# Antibody substitutions against Pyrin domain-containing protein 1

The target is human Pyrin domain-containing protein 1: MGTKREAILKVLENLTPEELKKFKMKLGTVPLREGFERIPRGALGQLDIVDLTDKLVASYYEDYAAELVVAVLRDMRMLEEAARLQRAA

The starting antibody Fv, numbered sequentially along each chain: VH: EVQLVQSGAEVKKPGSSVKVSCKASGGIFRNYAYSWVRQAPGQGLEWMGGIILLFGKANYAQKFQGRVTITADESTSTAYMELSSLRSEDTAVYYCAREPVVEFLVDTYDHSWGQGTLVTVSS VL: NFMLTQPHSVSESPGKTVTISCTRSSGSIGDYYVYWYQQRPGSAPTTVIYRNTERPSGVPDRFSGSIDSSSNSASLTISGLKTEDEADYYCQSVGSSKSGSVFGGGTKLTVL

Predicted structure:
């Protein structure tokens, strides 16, 4: 199983409920690279951490999903968490 | 240093096809996204399409859908663009370009352009 | 589909600052990355800004990129203009998966 999937899951598991809510909101506005679609807001709202991780990997693949999560965490000023994920990726 | 080397100029008749190659050096071939862009004489840049091997994706501009095929051969580190049913308005310089698919895959960002390939379509 | 509109030409004196706009006709400019390219006569384009605001190695820091959501536009700003900056400049962006990628029409920068 992909090690980047596990690294994403680990970072997201450590978010508080308030941080997770903000993460999902910021994920809706992060700039995307060519070739990918934004996950609709309605598809995010009910996802727990495991389902969110799986959705990110299914939508963006492991490598790009990790880059997106790092970008969102940086926008949230969670720099140590972003750095940990980038090192694992 | 030049990282993308394209095939040489071609003169083609209307109705024929052309296949332009773009050989990459440096980096791991599949870690880059490859794009094809053309420029008619005195005109601006026009995106034709691209390929991302890492994701198994090829995308084409709607204008060229059905006439353009973009492929890549990882064993030779070469991207290809084939344009069929050529017309005189297809006379242009055709460029390939690449950038890393994911920033983590490289220490230094590189977004390189090939030297261009002139394709002239005339009777 | 959408269009990216750039001014046809801009001019400014050496040492001064110029800003080249790139306005998106539909969809949000902030949803997808914007790139900026410089092309001198007879040459292939080169990338001066990638992913909205980033400079490739070797591009001077007097080149900067920005996004303005209120005007739905991106901008390339060149400070400390040099005669060598005289070139055509193109922005590029994408839309939804069906829109593909689009270039602006290009801007001819003259340094007088």
């Amino acid at each position: 199983m992909g090690t980047k999937r596990e690294a994403i899951l680990k970072v997201l598991e450590n978010l508080t409920p308030e941080e997770l809510k903000k993460f999902k909101m910021k994920l809706g506005t992060v700039p995307l690279r060519e070739g990918f679609e934004r996950i609709p807001r309605g598809a995010l709202g009910q996802l727990d951490i495991v389902d969110l991780t799986d959705k990110l990997v299914a939508s963006y693949y492991e490598d790009y999903a990790a880059e997106l999560v790092v970008a969102v965490l940086r926008d949230m000023r969670m720099l140590e968490e972003a750095a940990r994920l980038q090192r694992a990726a | 240093e030049v990282q993308l080397v394209q095939s040489g100029a071609e003169v083609k008749k209307p109705g024929s096809s052309v296949k332009v190659s773009c050989k990459a050096s440096g980096g791991i071939f599949r870690n880059y996204a490859y794009s094809w862009v053309r420029q008619a004489p005195g005109q601006g840049l026009e995106w034709m399409g691209g390929i991302i091997l890492l994701f198994g994706k090829a995308n084409y501009a709607q204008k060229f859908q059905g006439r353009v095929t973009i492929t890549a051969d990882e064993s030779t580190s070469t991207a290809y663009m084939e344009l069929s049913s050529l017309r005189s308005e297809d006379t242009a310089v055709y460029y390939c370009a690449r950038e890393p698919v994911v920033e983590f895959l490289v220490d230094t960002y590189d977004h390189s352009w090939g030297q261009g390939t002139l394709v002239t379509v005339s009777s | 589909n959408f269009m990216l509109t750039q001014p046809h030409s801009v001019s400014e004196s050496p040492g001064k600052t110029v800003t080249i706009s790139c306005t998106r006709s539909s969809g949000s400019i902030g949803d997808y990355y914007v790139y900026w390219y410089q092309q001198r006569p007879g040459s292939a384009p080169t990338t001066v800004i990638y992913r909205n605001t980033e400079r490739p190695s070797g591009v001077p820091d007097r080149f900067s990129g920005s996004i303005d959501s209120s005007s739905n536009s991106a901008s390339l700003t060149i400070s400390g203009l040099k005669t060598e900056d005289e070139a055509d400049y193109y922005c590029q962006s994408v839309g939804s998966s069906k829109s593909g990628s689009v270039f602006g029409g290009g801007t001819k920068l003259t340094v007088l």

All structures and binding outcomes here are computer predictions, not measurements.

## Trial 1

Heavy-chain A to E at position 33 and E to N at position 103 accompany light-chain G to K at position 30. The design ranks far lower than the start, which remains the current lead.

Originally, heavy-chain E103 makes a backbone hydrogen bond to target E67 despite their like charges, while the other two residues only graze the target. The variant cannot be placed reliably, so contacts cannot identify the cause.

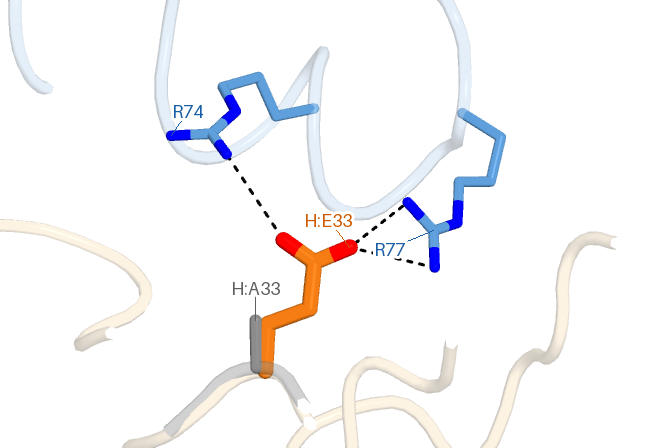
Heavy-chain A (gray) to E (orange) at position 33, with the old binder overlaid on the new pose near target R74 and R77 (blue). Throughout, dashed lines are the polar contacts of just the one model drawn; the text follows the consensus of the predictions, so the two can differ.

## Trial 2

With heavy-chain F to Y at position 55, predicted affinity decreases sharply.

Heavy-chain F55 lies against target F36 and Y61. Tyrosine's added hydroxyl may be costly to bury in this aromatic patch, but the variant has no dependable pose in which to check that idea.

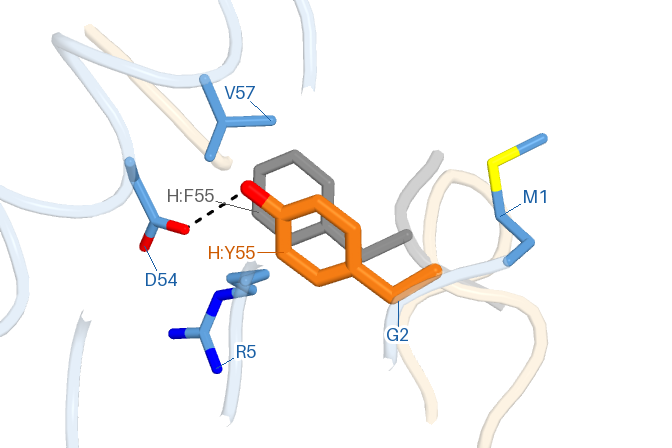
Heavy-chain F to Y at position 55, with the old binder overlaid on the new pose near target R5, D54 and V57.

## Trial 3

Light-chain V to G at position 94 ranks far higher and becomes the current lead.

Valine rests against target E34, which glycine hardly reaches. However, light-chain Y32 now meets target E34, and light-chain G95 gains a backbone-to-backbone hydrogen bond with target G35, although light-chain S97 loses a hydrogen bond to target E37. Removing the side chain probably lets this target loop settle closer.

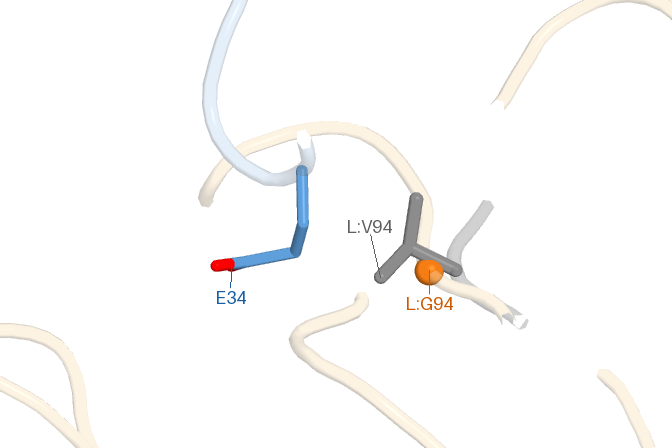
Light-chain V to G at position 94, beside target E34.

## Trial 4

Heavy-chain V to L at position 101 ranks worse than the current lead.

Valine's backbone hydrogen-bonds to target R33. Leucine presses against target R33 and F36 but loses that bond, suggesting that extra packing does not repay a disturbed backbone contact.

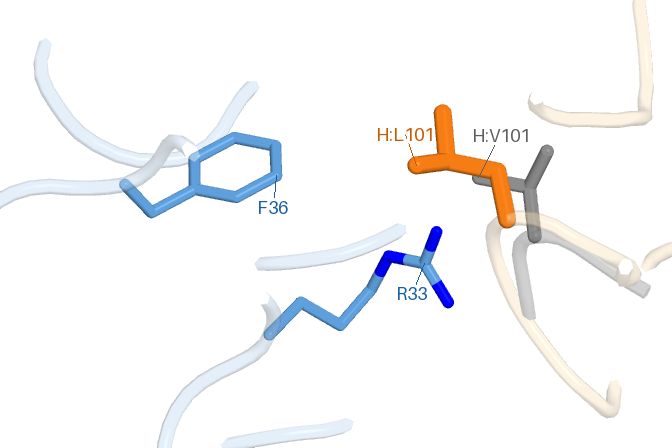
Heavy-chain V to L at position 101, with target R33 and F36.

## Trial 5

Heavy-chain L to K at position 54 leaves the ranking essentially unchanged and is not kept.

Leucine only brushes target D63, whereas lysine forms a salt bridge with it. Meanwhile, heavy-chain V102 and F104 lose packing against target Y64 and V70, respectively. Those losses, or the cost of stripping water from charged groups, may cancel the gain.

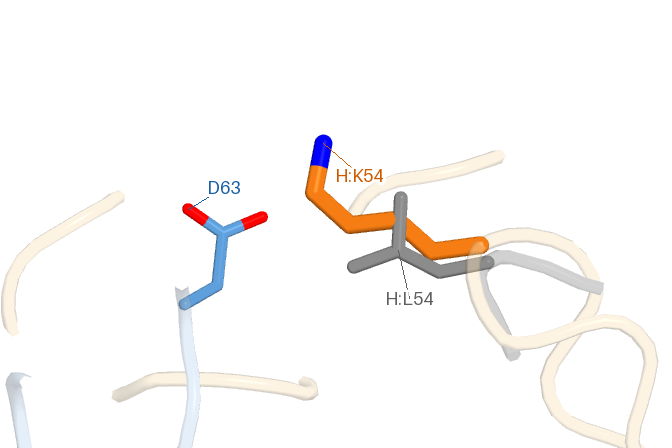
Heavy-chain L to K at position 54, beside target D63.

## Trial 6

Heavy-chain E to Y at position 99 joins light-chain G to N at position 94 and G to T at position 95. Together they rank far worse.

Heavy-chain position 99 trades its salt bridge with target R33 for a hydrogen bond and packing with target E34. Light-chain N94 puts a side chain back against target E34, and light-chain T95 keeps the backbone bond to target G35. The lost charge pair and renewed crowding are both plausible causes, but neither is isolated.

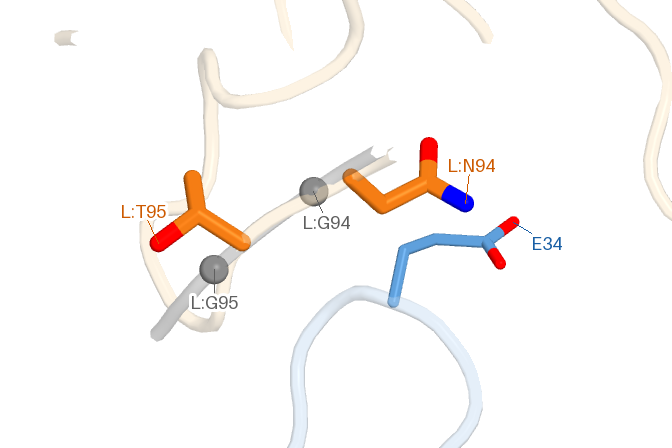
Light-chain G to N at position 94 and G to T at position 95, near target E34.

## Trial 7

After heavy-chain F to W at position 55, predicted affinity holds about steady, and the current lead stays.

Both rings contact target F36, Y61 and Y64, though light-chain R51 loses its salt bridge to target E67. Since the larger tryptophan is tolerated, tyrosine's result in trial 2 more likely reflects its hydroxyl than its size.

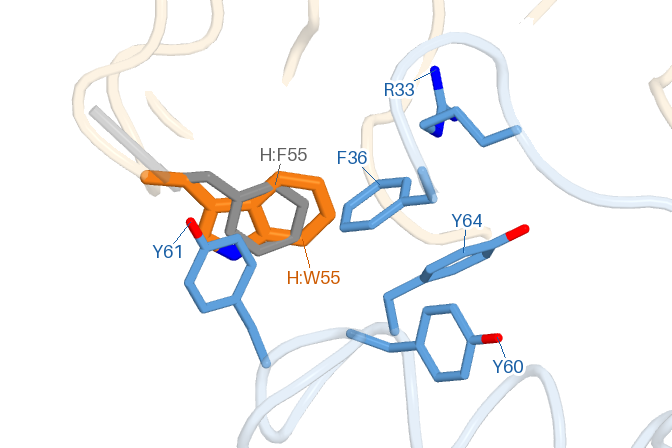
Heavy-chain F to W at position 55, among target F36, Y61 and Y64.

## Trial 8

The light chain takes G to W at position 30, Y to R at position 32 and S to R at position 96. This combination ranks much lower.

Light-chain W30 gains packing and a hydrogen bond with target T29, while light-chain position 96 remains peripheral. Light-chain R32 loses tyrosine's packing against target R33 and E34 and brings positive charge near target R38. That repulsion may contribute, though the substitutions cannot be judged separately.

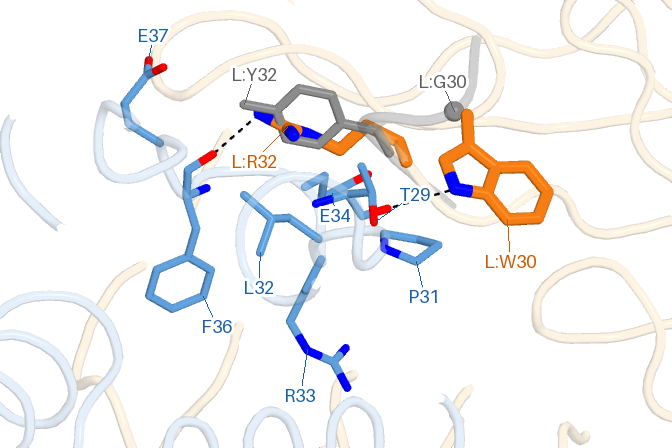
Light-chain G to W at position 30 and Y to R at position 32, with target T29, L32, R33 and E34.

## Trial 9

The light-chain substitutions are D to Y at position 31, Y to W at position 33 and N to I at position 52. Predicted affinity increases, and all three enter the current lead.

Light-chain Y31 gives up a salt bridge with target R38 but lies against it and target T29. Light-chain W33 adds a hydrogen bond to the backbone of target P31 and reaches target Y64. Light-chain I52 turns a glancing contact with target P31 into packing. The backbone bonds to target L32 survive, so the group probably benefits from covering more surface around an intact anchor.

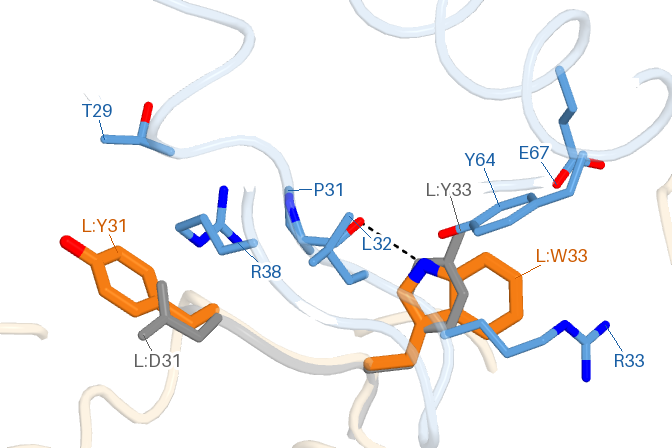
Light-chain D to Y at position 31 and Y to W at position 33, with target T29, P31, L32, R38 and Y64.

## Trial 10

Light-chain P to Q at position 56 ranks about level with the current lead and is not adopted.

Neither residue makes lasting contact with the target, and some lost heavy-chain packing against target D63 and A66 appears to matter little.

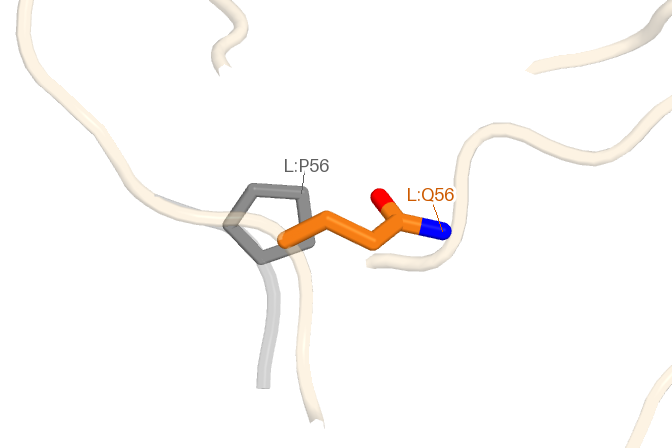
Light-chain P to Q at position 56, with no target residue near enough to show.

## Trial 11

Heavy-chain N to Y at position 59 comes with light-chain W to M at position 33 and G to T at position 95. Predicted affinity decreases steeply.

Heavy-chain Y59 loses asparagine's hydrogen bond to target E34. Light-chain M33 still touches target P31 but loses the hydrogen bond to it, along with packing against target L32, R33 and Y64. Both light-chain positions retain their backbone-to-backbone bonds, so the lost side-chain contacts are likely contributors, in unknown shares.

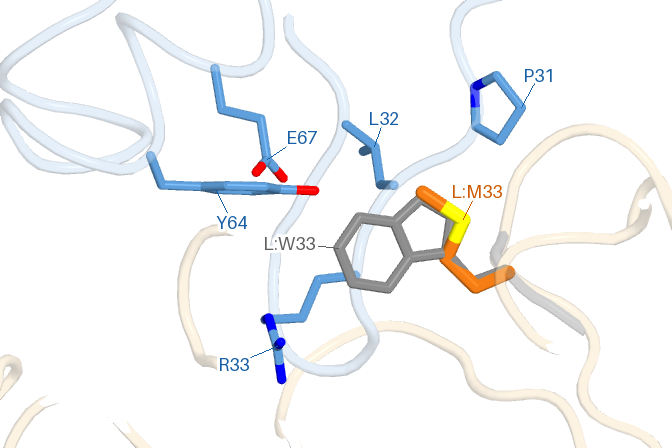
Light-chain W to M at position 33, with target P31, L32, R33 and Y64.

## Trial 12

With heavy-chain A to I at position 58, the design ranks better and becomes the current lead.

Neither residue consistently touches the target, and heavy-chain L54 loses its packing against target D63. The contacts do not explain this gain.

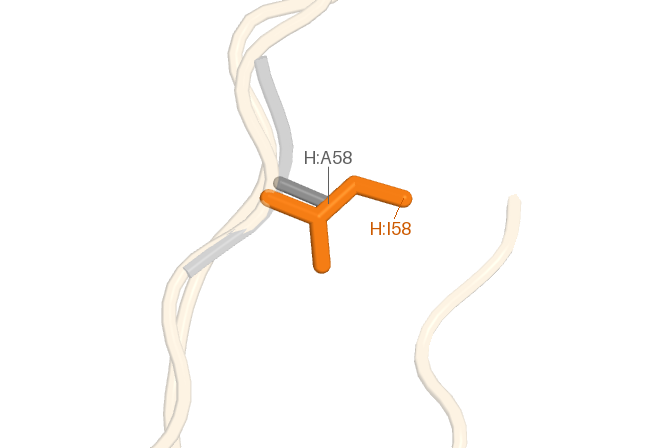
Heavy-chain A to I at position 58, with no target residue close enough to draw.

## Trial 13

The light chain receives G to R at position 30, Y to W at position 32 and G to H at position 100. The result ranks far lower.

Light-chain position 30 still only skims the target. Light-chain W32 preserves tyrosine's packing but loses its hydrogen bond to the backbone of target F36. Target E34 loses its faint contact with light-chain position 100, its hydrogen bond with heavy-chain N59, and packing with heavy-chain W47 and light-chain S101. The combination may unseat this part of the target loop.

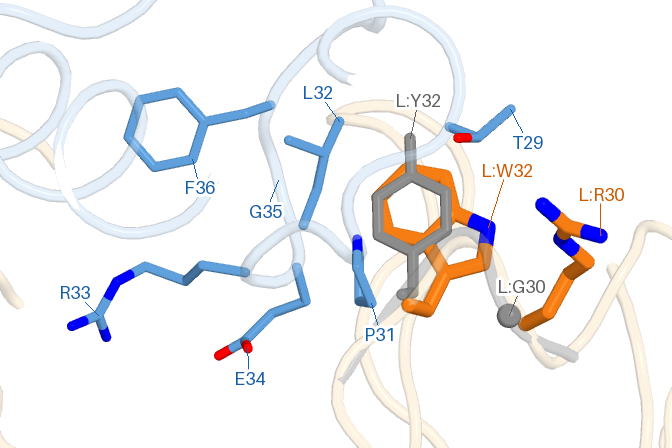
Light-chain G to R at position 30 and Y to W at position 32, with target T29, P31, E34 and F36.

## Trial 14

Light-chain W to L at position 33 ranks lower, so tryptophan stays.

Leucine retains packing against target P31, L32 and R33 and the backbone bond with target L32. It loses the hydrogen bond to target P31 and the contact with target Y64, and contacts with target E34 and E37 also thin out. This single substitution suggests that tryptophan's reach and ring NH offer more than hydrophobicity alone.

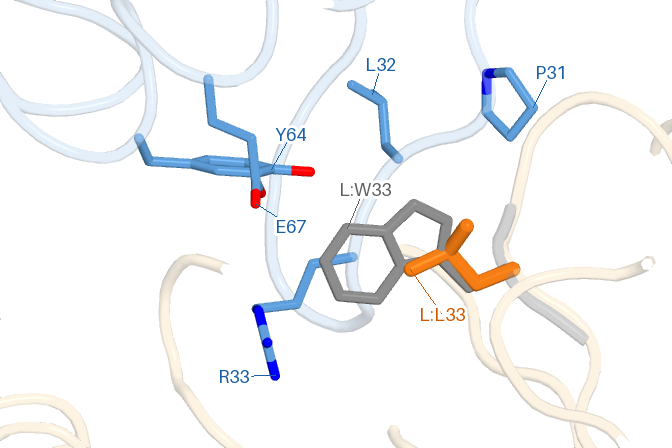
Light-chain W to L at position 33, with target P31, L32, R33 and Y64.

## What the predictions favor

The best design, from trial 12, ranks far higher than the start. It carries heavy-chain A to I at position 58, plus light-chain D to Y at position 31, Y to W at position 33, N to I at position 52 and V to G at position 94.

Its sequence is: VH: EVQLVQSGAEVKKPGSSVKVSCKASGGIFRNYAYSWVRQAPGQGLEWMGGIILLFGKINYAQKFQGRVTITADESTSTAYMELSSLRSEDTAVYYCAREPVVEFLVDTYDHSWGQGTLVTVSS VL: NFMLTQPHSVSESPGKTVTISCTRSSGSIGYYWVYWYQQRPGSAPTTVIYRITERPSGVPDRFSGSIDSSSNSASLTISGLKTEDEADYYCQSGGSSKSGSVFGGGTKLTVL

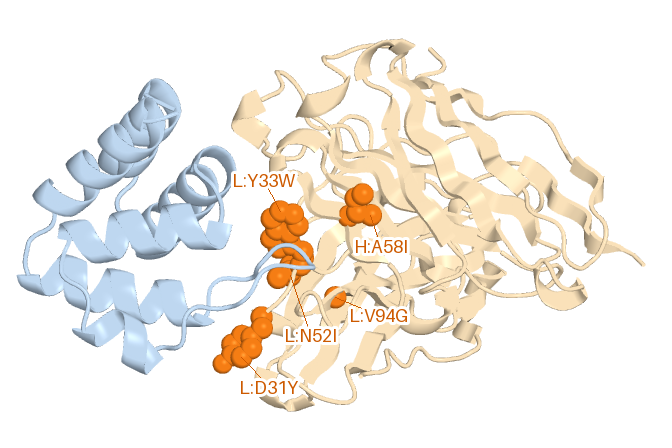
The final complex, with the target pale blue, the binder pale orange and side chains that differ from the start as orange spheres.

The predictions favor a binder that grips the target loop from P31 to R38 with backbone hydrogen bonds and surrounding aromatic rings. On the light chain, that means tryptophan at position 33, tyrosine retained at 32, and glycine at 94, apparently to leave room. Light-chain Y31 and I52 are favored only as part of a group.

On the heavy chain, acidic E99 and the V101 backbone hold target R33, while polar N59 hydrogen-bonds to target E34. Heavy-chain position 55 suits phenylalanine or tryptophan, and nonpolar heavy-chain V102 and F104 cover the helical surface around target E67. Heavy-chain I58 helps for reasons the contacts do not reveal.

The predictions disfavor heavy-chain Y55 and L101 and light-chain L33 and V94. Less certainly, since these appear only in combinations, they also argue against bulky residues at light-chain position 30, positive charge beside target R38, and giving up the salt bridge to target R33.